The target is inactive TPR repeat-containing thioredoxin TTL3-like isoform X1, from Rhododendron vialii.

Target sequence: MLLYNVKLVIRARSQGKDLFNSGRFSDACTTYGEGLKYVLSNSVLYCNRAVCWSKLELWDESVEDCNRALKIQPNYTKALLRRAVSNAKLEHWAEAVRDYEILGRKLPGDNEVAESLLRAQVALKRLRLEEFHNANSTGELEEVSSLHRSKAAISSPGGCGGQPRTSKSRRHKNRSIFQQSTFTKVASR

Starting binder sequence: SDASILLFIIMLEREMARSRGSMSASEMRETFEEFVRRFRAANSGLSGEELEATIALMREVYEAAKEDILDEQELIRRRRRGSSSSSSSSDN

Predicted complex (target, then binder):
Amino acid sequence: MLLYNVKLVIRARSQGKDLFNSGRFSDACTTYGEGLKYVLSNSVLYCNRAVCWSKLELWDESVEDCNRALKIQPNYTKALLRRAVSNAKLEHWAEAVRDYEILGRKLPGDNEVAESLLRAQVALKRLRLEEFHNANSTGELEEVSSLHRSKAAISSPGGCGGQPRTSKSRRHKNRSIFQQSTFTKVASR
Amino acid sequence: SDASILLFIIMLEREMARSRGSMSASEMRETFEEFVRRFRAANSGLSGEELEATIALMREVYEAAKEDILDEQELIRRRRRGSSSSSSSSDN
């Protein structure tokens, strides 16, 4: 029983690599998932499946499998690289910066890592500045709108037939790219 | 006995993973041969067919792990070449 399970893991790894090299990424993901039902070699299978998810542009699934691989093997450079790229695709800039900082120390002189870190840092700063401006603008708009509507509905009944309402726009900063990645989810894990 | 065999396989996989990035191919082979020697000594009561079949399975696990470790070592070495580390003679 247990030795058969070990053979299943080895076969899943080999078959998954063959399917991946043939461009059959969805089939490779399924095959790696069959091997992950067993204990042996989980960090490698998780990382391989994360790469398959990336080829399918399923970035959330890729990050999740990278997380699992790194929980088993925290110094797994391949999984760190994949997670950084996938989080950048999800516009999870804080997470991407943290991973690219680690990668910059592990791979000094890697220009691609250095450039990716700079891009992620700029994007993170822009995101936080945008969130700050939206929070101030939303509060400012609500304060002004509430003041005008409340006073008009309460203090001027003859000039307005409308009911006083908190007319605060529930609009908040749209992050449609995050929502798009959710829509592209294809296969369960 | 299946539990003992599984423990040896898990211990082998953990040792290969722990050494990721620090072991040469010859060091990994020596580590594996030591695990095989320990396995043979601990399980001399197994039939010769069971013993050799289990060792063959352990070798498959070892070869898969070695391939992944060597691939990652090459990735790291290649990406580190971007630094000006051509002064390899500085230790002389």

Every structure and binding outcome here is computed by a model, and none has been measured.

Should changing the binder's D to W at position 68 make it bind worse than the starting design?

Prediction: Yes, worse. D68, in the binder's third helix, forms a salt bridge with target R13 and rests against target V44. With tryptophan there, the model finds no reliable placement for the binder. A bulky, neutral ring probably fits poorly where a small acid faces an arginine. The starting design stays.

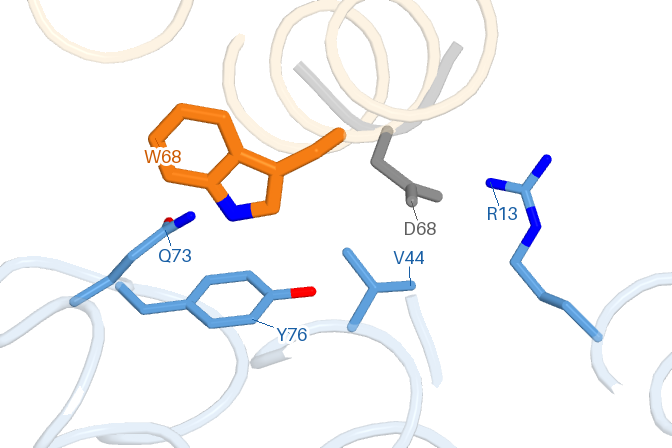
D to W at binder position 68 near target R13, V44, Q73 and Y76, with the old side chain gray, the new one orange and target residues blue. Here and below, any dashes link polar atoms that lie close in one sampled model; the description keeps to bonds found in a majority of the models.

Is there any binding penalty from changing D to E at position 2, L to V at 57, D to S at 68 and R to Y at 79?

Prediction: Yes, a penalty, so the starting design stays. Binder D2 only grazes the target, but L57 packs against target L3, V6 and K7, while D68 and R79 pair with target R13 and D110 respectively. The candidate has no dependable bound arrangement. Losing those charges and shortening the leucine could each hurt, but their effects cannot be separated.

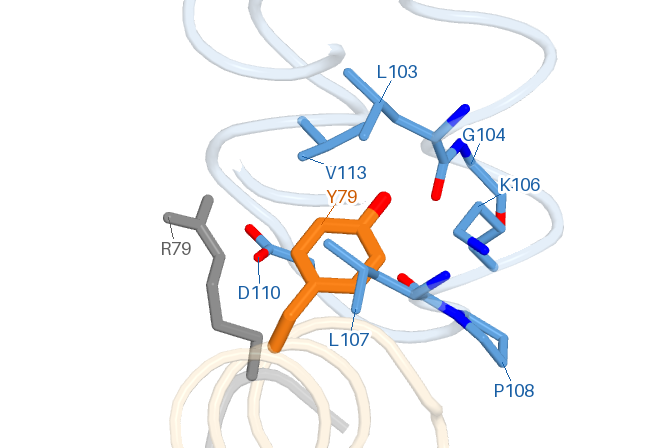
R to Y at binder position 79, overlaid on the earlier pose, near target K106, L107 and D110.

How would you characterise the effect on binding of E to Q at position 13 and S to W at 83?

Prediction: Neutral, with binding about the same. Binder E13, in the first helix, only brushes target L40, and the glutamine makes no lasting contact. Loop position 83 stays clear of the target with either side chain. Little seems to be at stake at either site in this design, and neither change is kept.

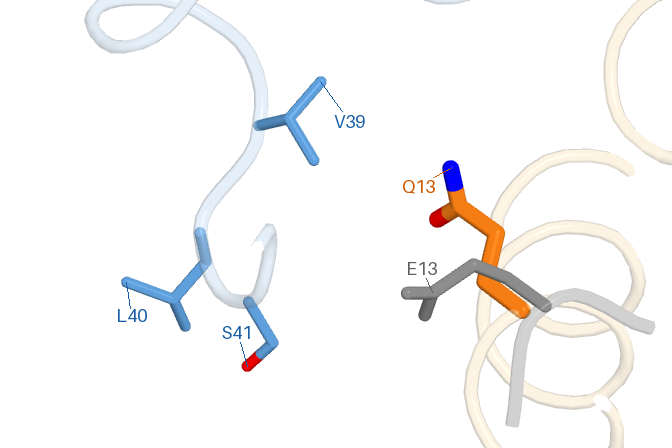
E to Q at binder position 13, beside target V39, L40 and S41.

Is binding enhanced by changing G to E at position 21?

Prediction: Yes, enhanced. The glycine, in a binder loop, has no regular contact with the target. Glutamate reaches out to hydrogen-bond with target T77 and form a salt bridge with target K106. This is the only change, so the gain probably comes from placing an acid within reach of those partners. The candidate becomes the best design so far.

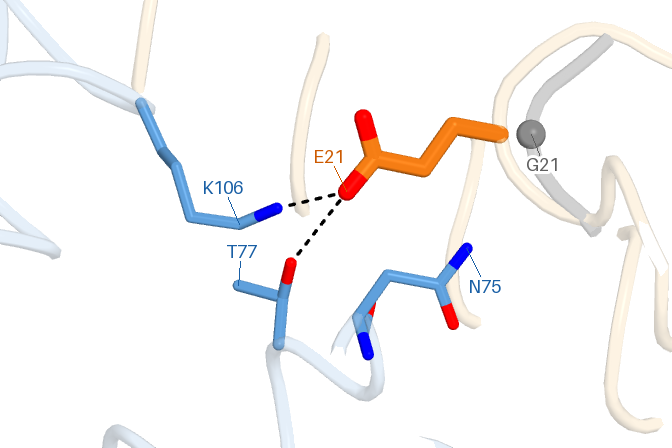
G to E at binder position 21, with target N75, T77 and K106.

Should E to K at position 60 with R to S at 79 weaken binding relative to the best design so far?

Prediction: Yes, binding is weaker, and the changes are dropped. Binder E60 just skims target I10. Binder R79, however, lies against target L81 and L107 and forms salt bridges with D110 and E112. Serine offers neither the reach nor the charge, which may be why the model cannot dock this candidate with confidence, though the charge reversal at 60 could also contribute.

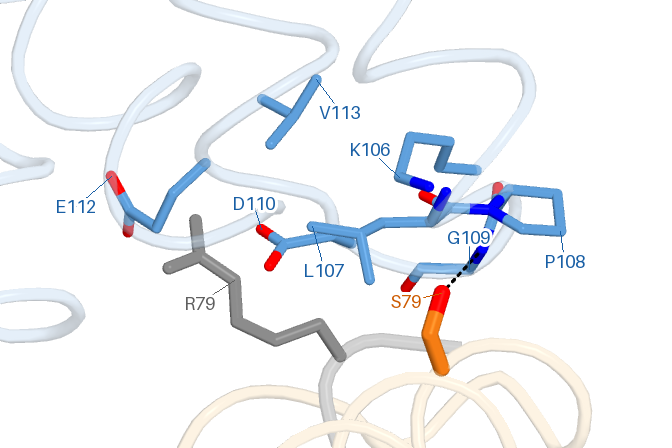
R to S at binder position 79, near target L107, D110 and E112.

Does binding pay a penalty for E to A at position 13 and E to M at 67?

Prediction: Yes, a large one, and neither change is kept. Binder E13 has only a glancing contact with target L40, whereas E67 in the third helix forms salt bridges with target R13 and K17. No convincing complex emerges for the candidate. Removing the acid from that positive patch is the likelier cause, but it is not tested alone.

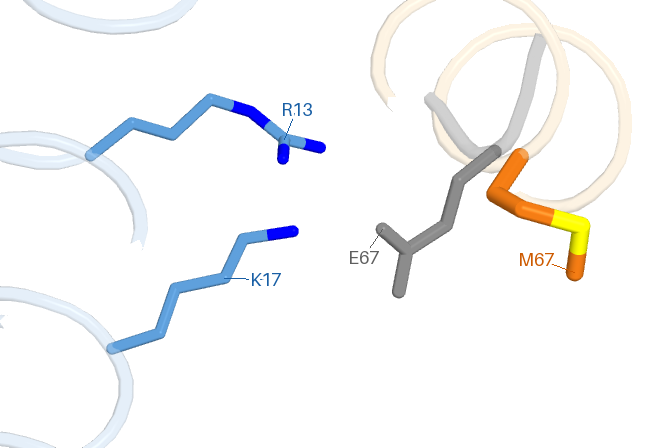
E to M at binder position 67, overlaid on the earlier pose, with target R13 and K17.

What is the effect on binding of D to E at position 2 and L to Y at 6?

Prediction: Strongly favourable, making this the best design so far. Binder D2 hardly reaches target L2, but the longer E2 packs against it and hydrogen-bonds to its backbone. Binder Y6 keeps the leucine's contact with L2, adds target V6 and hydrogen-bonds to the backbone of target V39. Tyrosine plausibly suits this spot because it offers both a ring for packing and a polar tip.

Further along the first helix, binder I10 now meets target V39, and binder E13 engages target L40 and S41. The gain comes even though binder E67 and D68 lose their salt bridges to target R13, and binder A64 its packing there. The two changes share the credit.

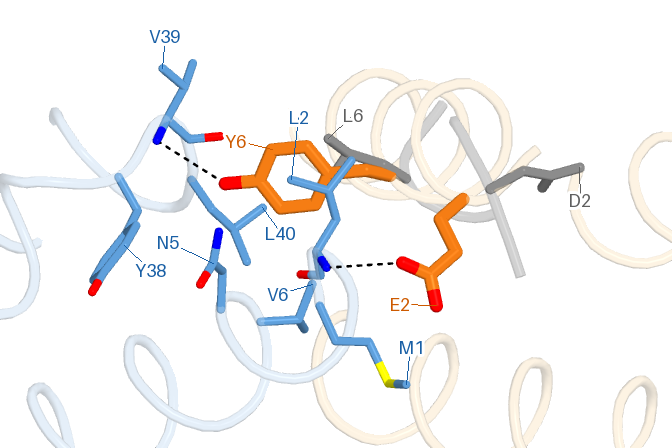
L to Y at binder position 6 and D to E at 2, with target L2, V6 and V39.

Do I to V at position 9 and I to E at 76 enhance binding?

Prediction: No, binding is greatly diminished, and both are discarded. Binder I9 lightly touches target L3, V6 and L40, while I76 sits against target T77 and L107. The model can no longer place the binder reliably. A charge next to that leucine seems more disruptive than trimming an isoleucine to valine, although either may matter.

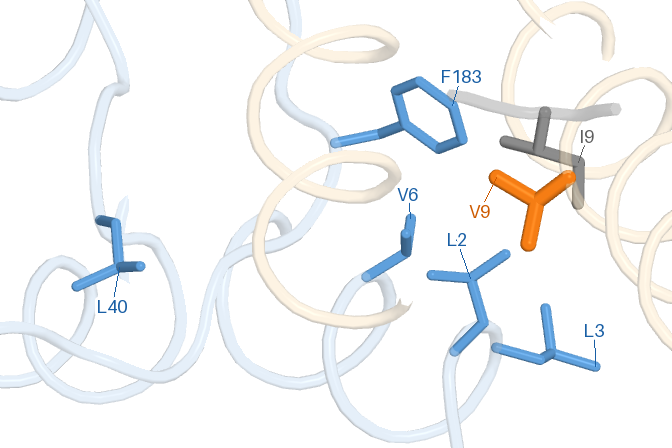
I to V at binder position 9, near target L2, L3, V6 and L40.

Would a candidate with L to Q at position 57 bind worse than the best design so far?

Prediction: Yes, far worse, so the leucine stays. Binder L57 packs against target L3, V6 and K7, but glutamine holds only L3, and the binder shifts. Its E2 and Y6 lose their hydrogen bonds to the target backbone, and Y6 leaves target V6. Binder E67 and D68 regain salt bridges to target R13, without making up the loss. This single change suggests that a nonpolar side chain at 57 helps hold the neighbouring first helix in position.

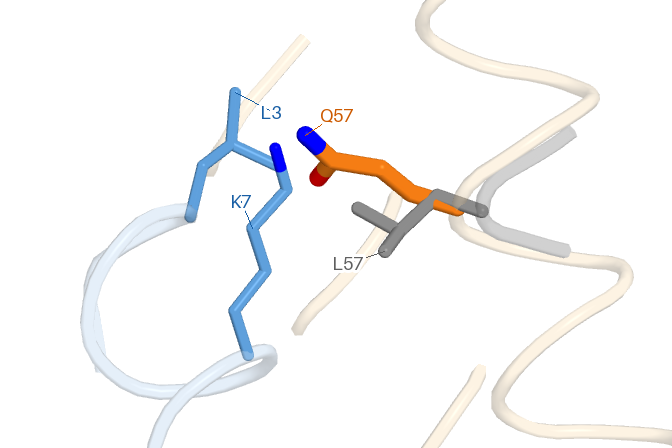
L to Q at binder position 57, with the old binder overlaid on the new pose, beside target L3 and K7.

Any binding penalty from E to R at position 13, R to F at 20, E to N at 60 and E to F at 72?

Prediction: Yes, a heavy penalty, and none is carried forward. All these binder residues touch the target: E13 hydrogen-bonds to S41, R20 to Q73, and E72 to the backbone of T77 and K78, while E60 rests on I10. The candidate lacks a trustworthy pose. Phenylalanine cannot accept hydrogen bonds as E72 does, but that is only one possible cause.

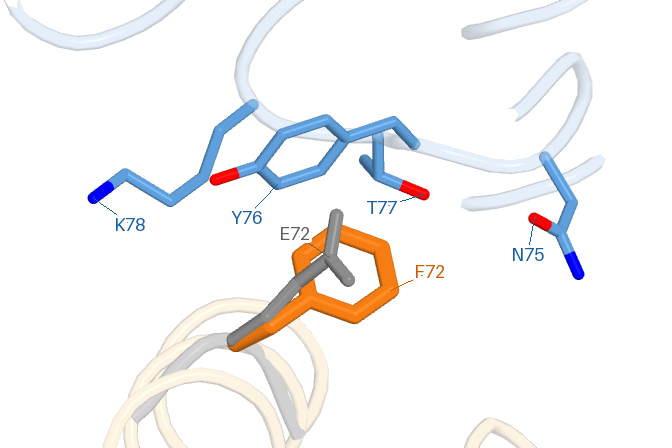
E to F at binder position 72, overlaid on the earlier pose, near target Y76, T77 and K78.

How does S to G at position 89 affect binding?

Prediction: The effect is neutral, with binding essentially unaltered. This position, in the binder's fourth helix, makes no sustained contact with the target as either serine or glycine, so there is presumably nothing to lose. The serine is retained.

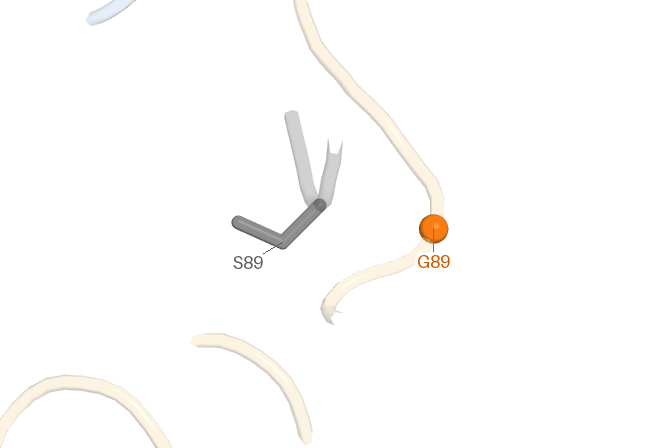
S to G at binder position 89, with no target residue close enough to be drawn.

Is binding enhanced by I to K at position 9 and A to M at 65?

Prediction: No, it is sharply diminished, and the candidate is set aside. Binder K9 trades light contacts with target L3, V6 and L40 for a hydrogen bond to the backbone of target S41. Binder M65 loses the alanine's faint contact with target R13. The binder moves, its Y6 leaving target V6 and V39 and its I10 also leaving V39. Salt bridges gained with target R13 and K17 do not compensate, which again suggests that the seating of the first helix matters more.

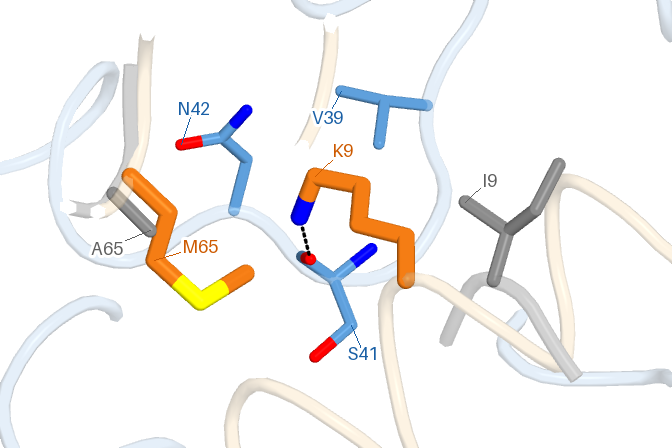
I to K at binder position 9 and A to M at 65, with the old binder overlaid on the new pose, and target V39, S41 and N42.

Should we expect worse binding from A to Q at position 17, R to M at 20, D to Q at 91 and N to E at 92?

Prediction: No, it should bind better, and it becomes the best design so far. Binder M20 still packs against target Y76, but gives up the arginine's hydrogen bond to Q73 and its contact with N75. The other new residues only graze the target: Q17 at S43, V44 and Q73, Q91 at V51, and E92 at F20 and K78.

Elsewhere, binder D68 loses a hydrogen bond to target Y76, but it and E67 pair with target R13 again, and binder E60 pairs with target K7. This time the salt bridges come with the first helix still seated, which may explain the gain. No individual change can be credited.

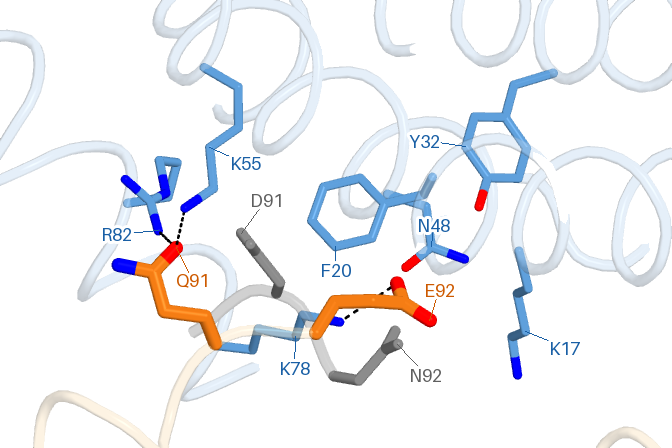
N to E at binder position 92 and D to Q at 91, with the old binder overlaid on the new pose, near target F20, K55 and K78.

Is there a binding penalty for L to F at position 75 and S to A at 85?

Prediction: Yes, a penalty, so both are dropped. Binder F75 keeps the leucine's contacts with target K78 and L81 and adds T77, while position 85 remains off the interface. Binder Q17 gains a hydrogen bond with target Q73, but binder E72 loses its bond to the backbone of target K78. The ring may disturb that neighbour, though the contacts do not clearly explain the result.

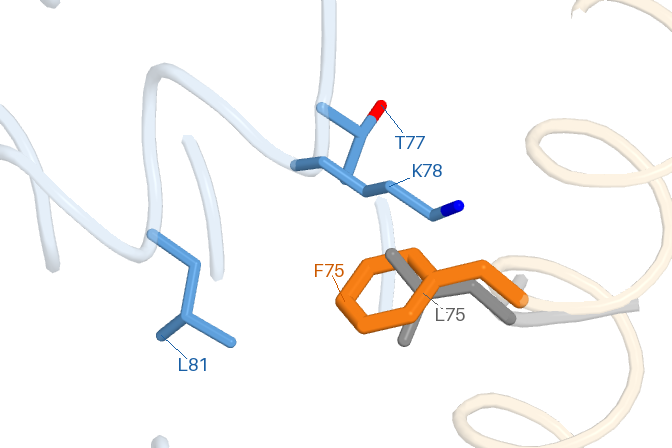
L to F at binder position 75, with target T77, K78 and L81.

How would you characterise binding after E to W at position 13, E to Y at 34, E to W at 60 and G to M at 82?

Prediction: The effect is unfavourable, and nothing is kept. Binder W13 packs on target V9 instead of hydrogen-bonding to S41. Binder W60 lies against target K7 and I10 but cannot form the salt bridge. Binder M82 loses the glycine's backbone hydrogen bond with target G109, and position 34 stays away from the target. Binder Y6 and I10 also let go of target V39. The new packing, and hydrogen bonds gained by binder Q17, apparently fail to repay these losses.

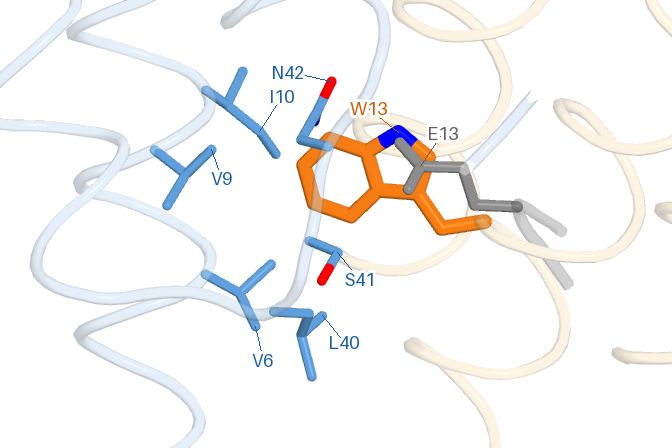
E to W at binder position 13, near target V9, L40 and S41.

Is binding enhanced by E to Q at position 15, E to Q at 72, L to R at 75 and R to K at 79?

Prediction: No, it is severely diminished, and the changes are dropped. Binder E15 has no lasting target contact, but E72 hydrogen-bonds to target T77 and K78, L75 packs on K78 and L81, and R79 pairs with D110 and E112. The model settles on no credible complex. Removing an acid and adding an arginine beside target K78 could cause repulsion, and lysine may not reproduce the contacts of R79.

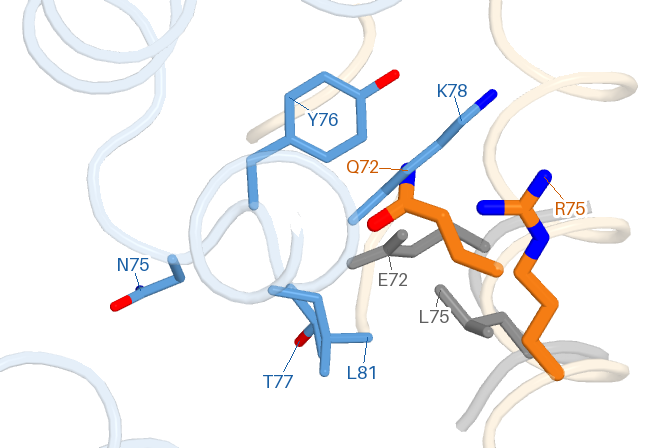
E to Q at binder position 72 and L to R at 75, overlaid on the earlier pose, with target T77, K78 and L81.

The best design overall carries D to E at position 2, L to Y at 6, A to Q at 17, R to M at 20, G to E at 21, D to Q at 91 and N to E at 92. It is predicted to bind far better than the starting design, with a confidently modelled interface.

Final binder sequence: SEASIYLFIIMLEREMQRSMESMSASEMRETFEEFVRRFRAANSGLSGEELEATIALMREVYEAAKEDILDEQELIRRRRRGSSSSSSSSQE

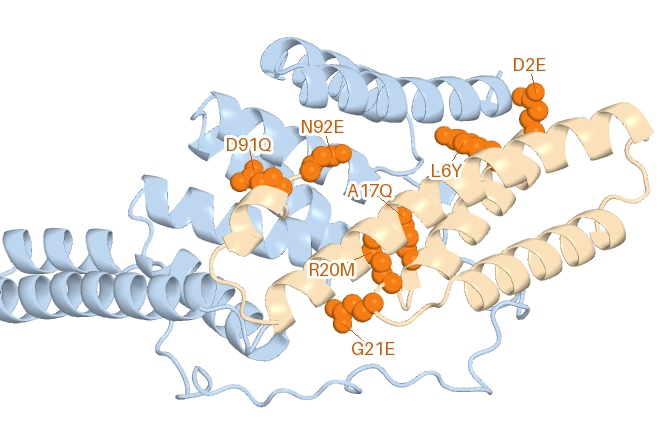
The whole final complex, with the target pale blue, the binder pale orange and side chains that differ from the start as orange spheres.

So what does this target want from a binder? The predictions favour a first helix seated against target L2, V6 and V39 to S41, with E2 and Y6 bonding to the target backbone, nonpolar I9 and I10 packing, and E13 reaching target S41. Next to it, they favour leucine over polar glutamine at binder position 57.

They also favour acids facing the target's positive residues: binder E21 at K106, E60 at K7, and E67 and D68 at R13. Further along, the favoured arrangement has binder E72 at the backbone of target T77 and K78, aliphatic L75 and I76 against target L81 and L107, and R79 at target D110 and E112. Only positions 21, 57 and 68 among these were changed alone, so the other preferences are less certain.

The predictions argue against tryptophan at 68, against charges at packing positions 9, 75 and 76, and against gaining salt bridges at the price of unseating the first helix.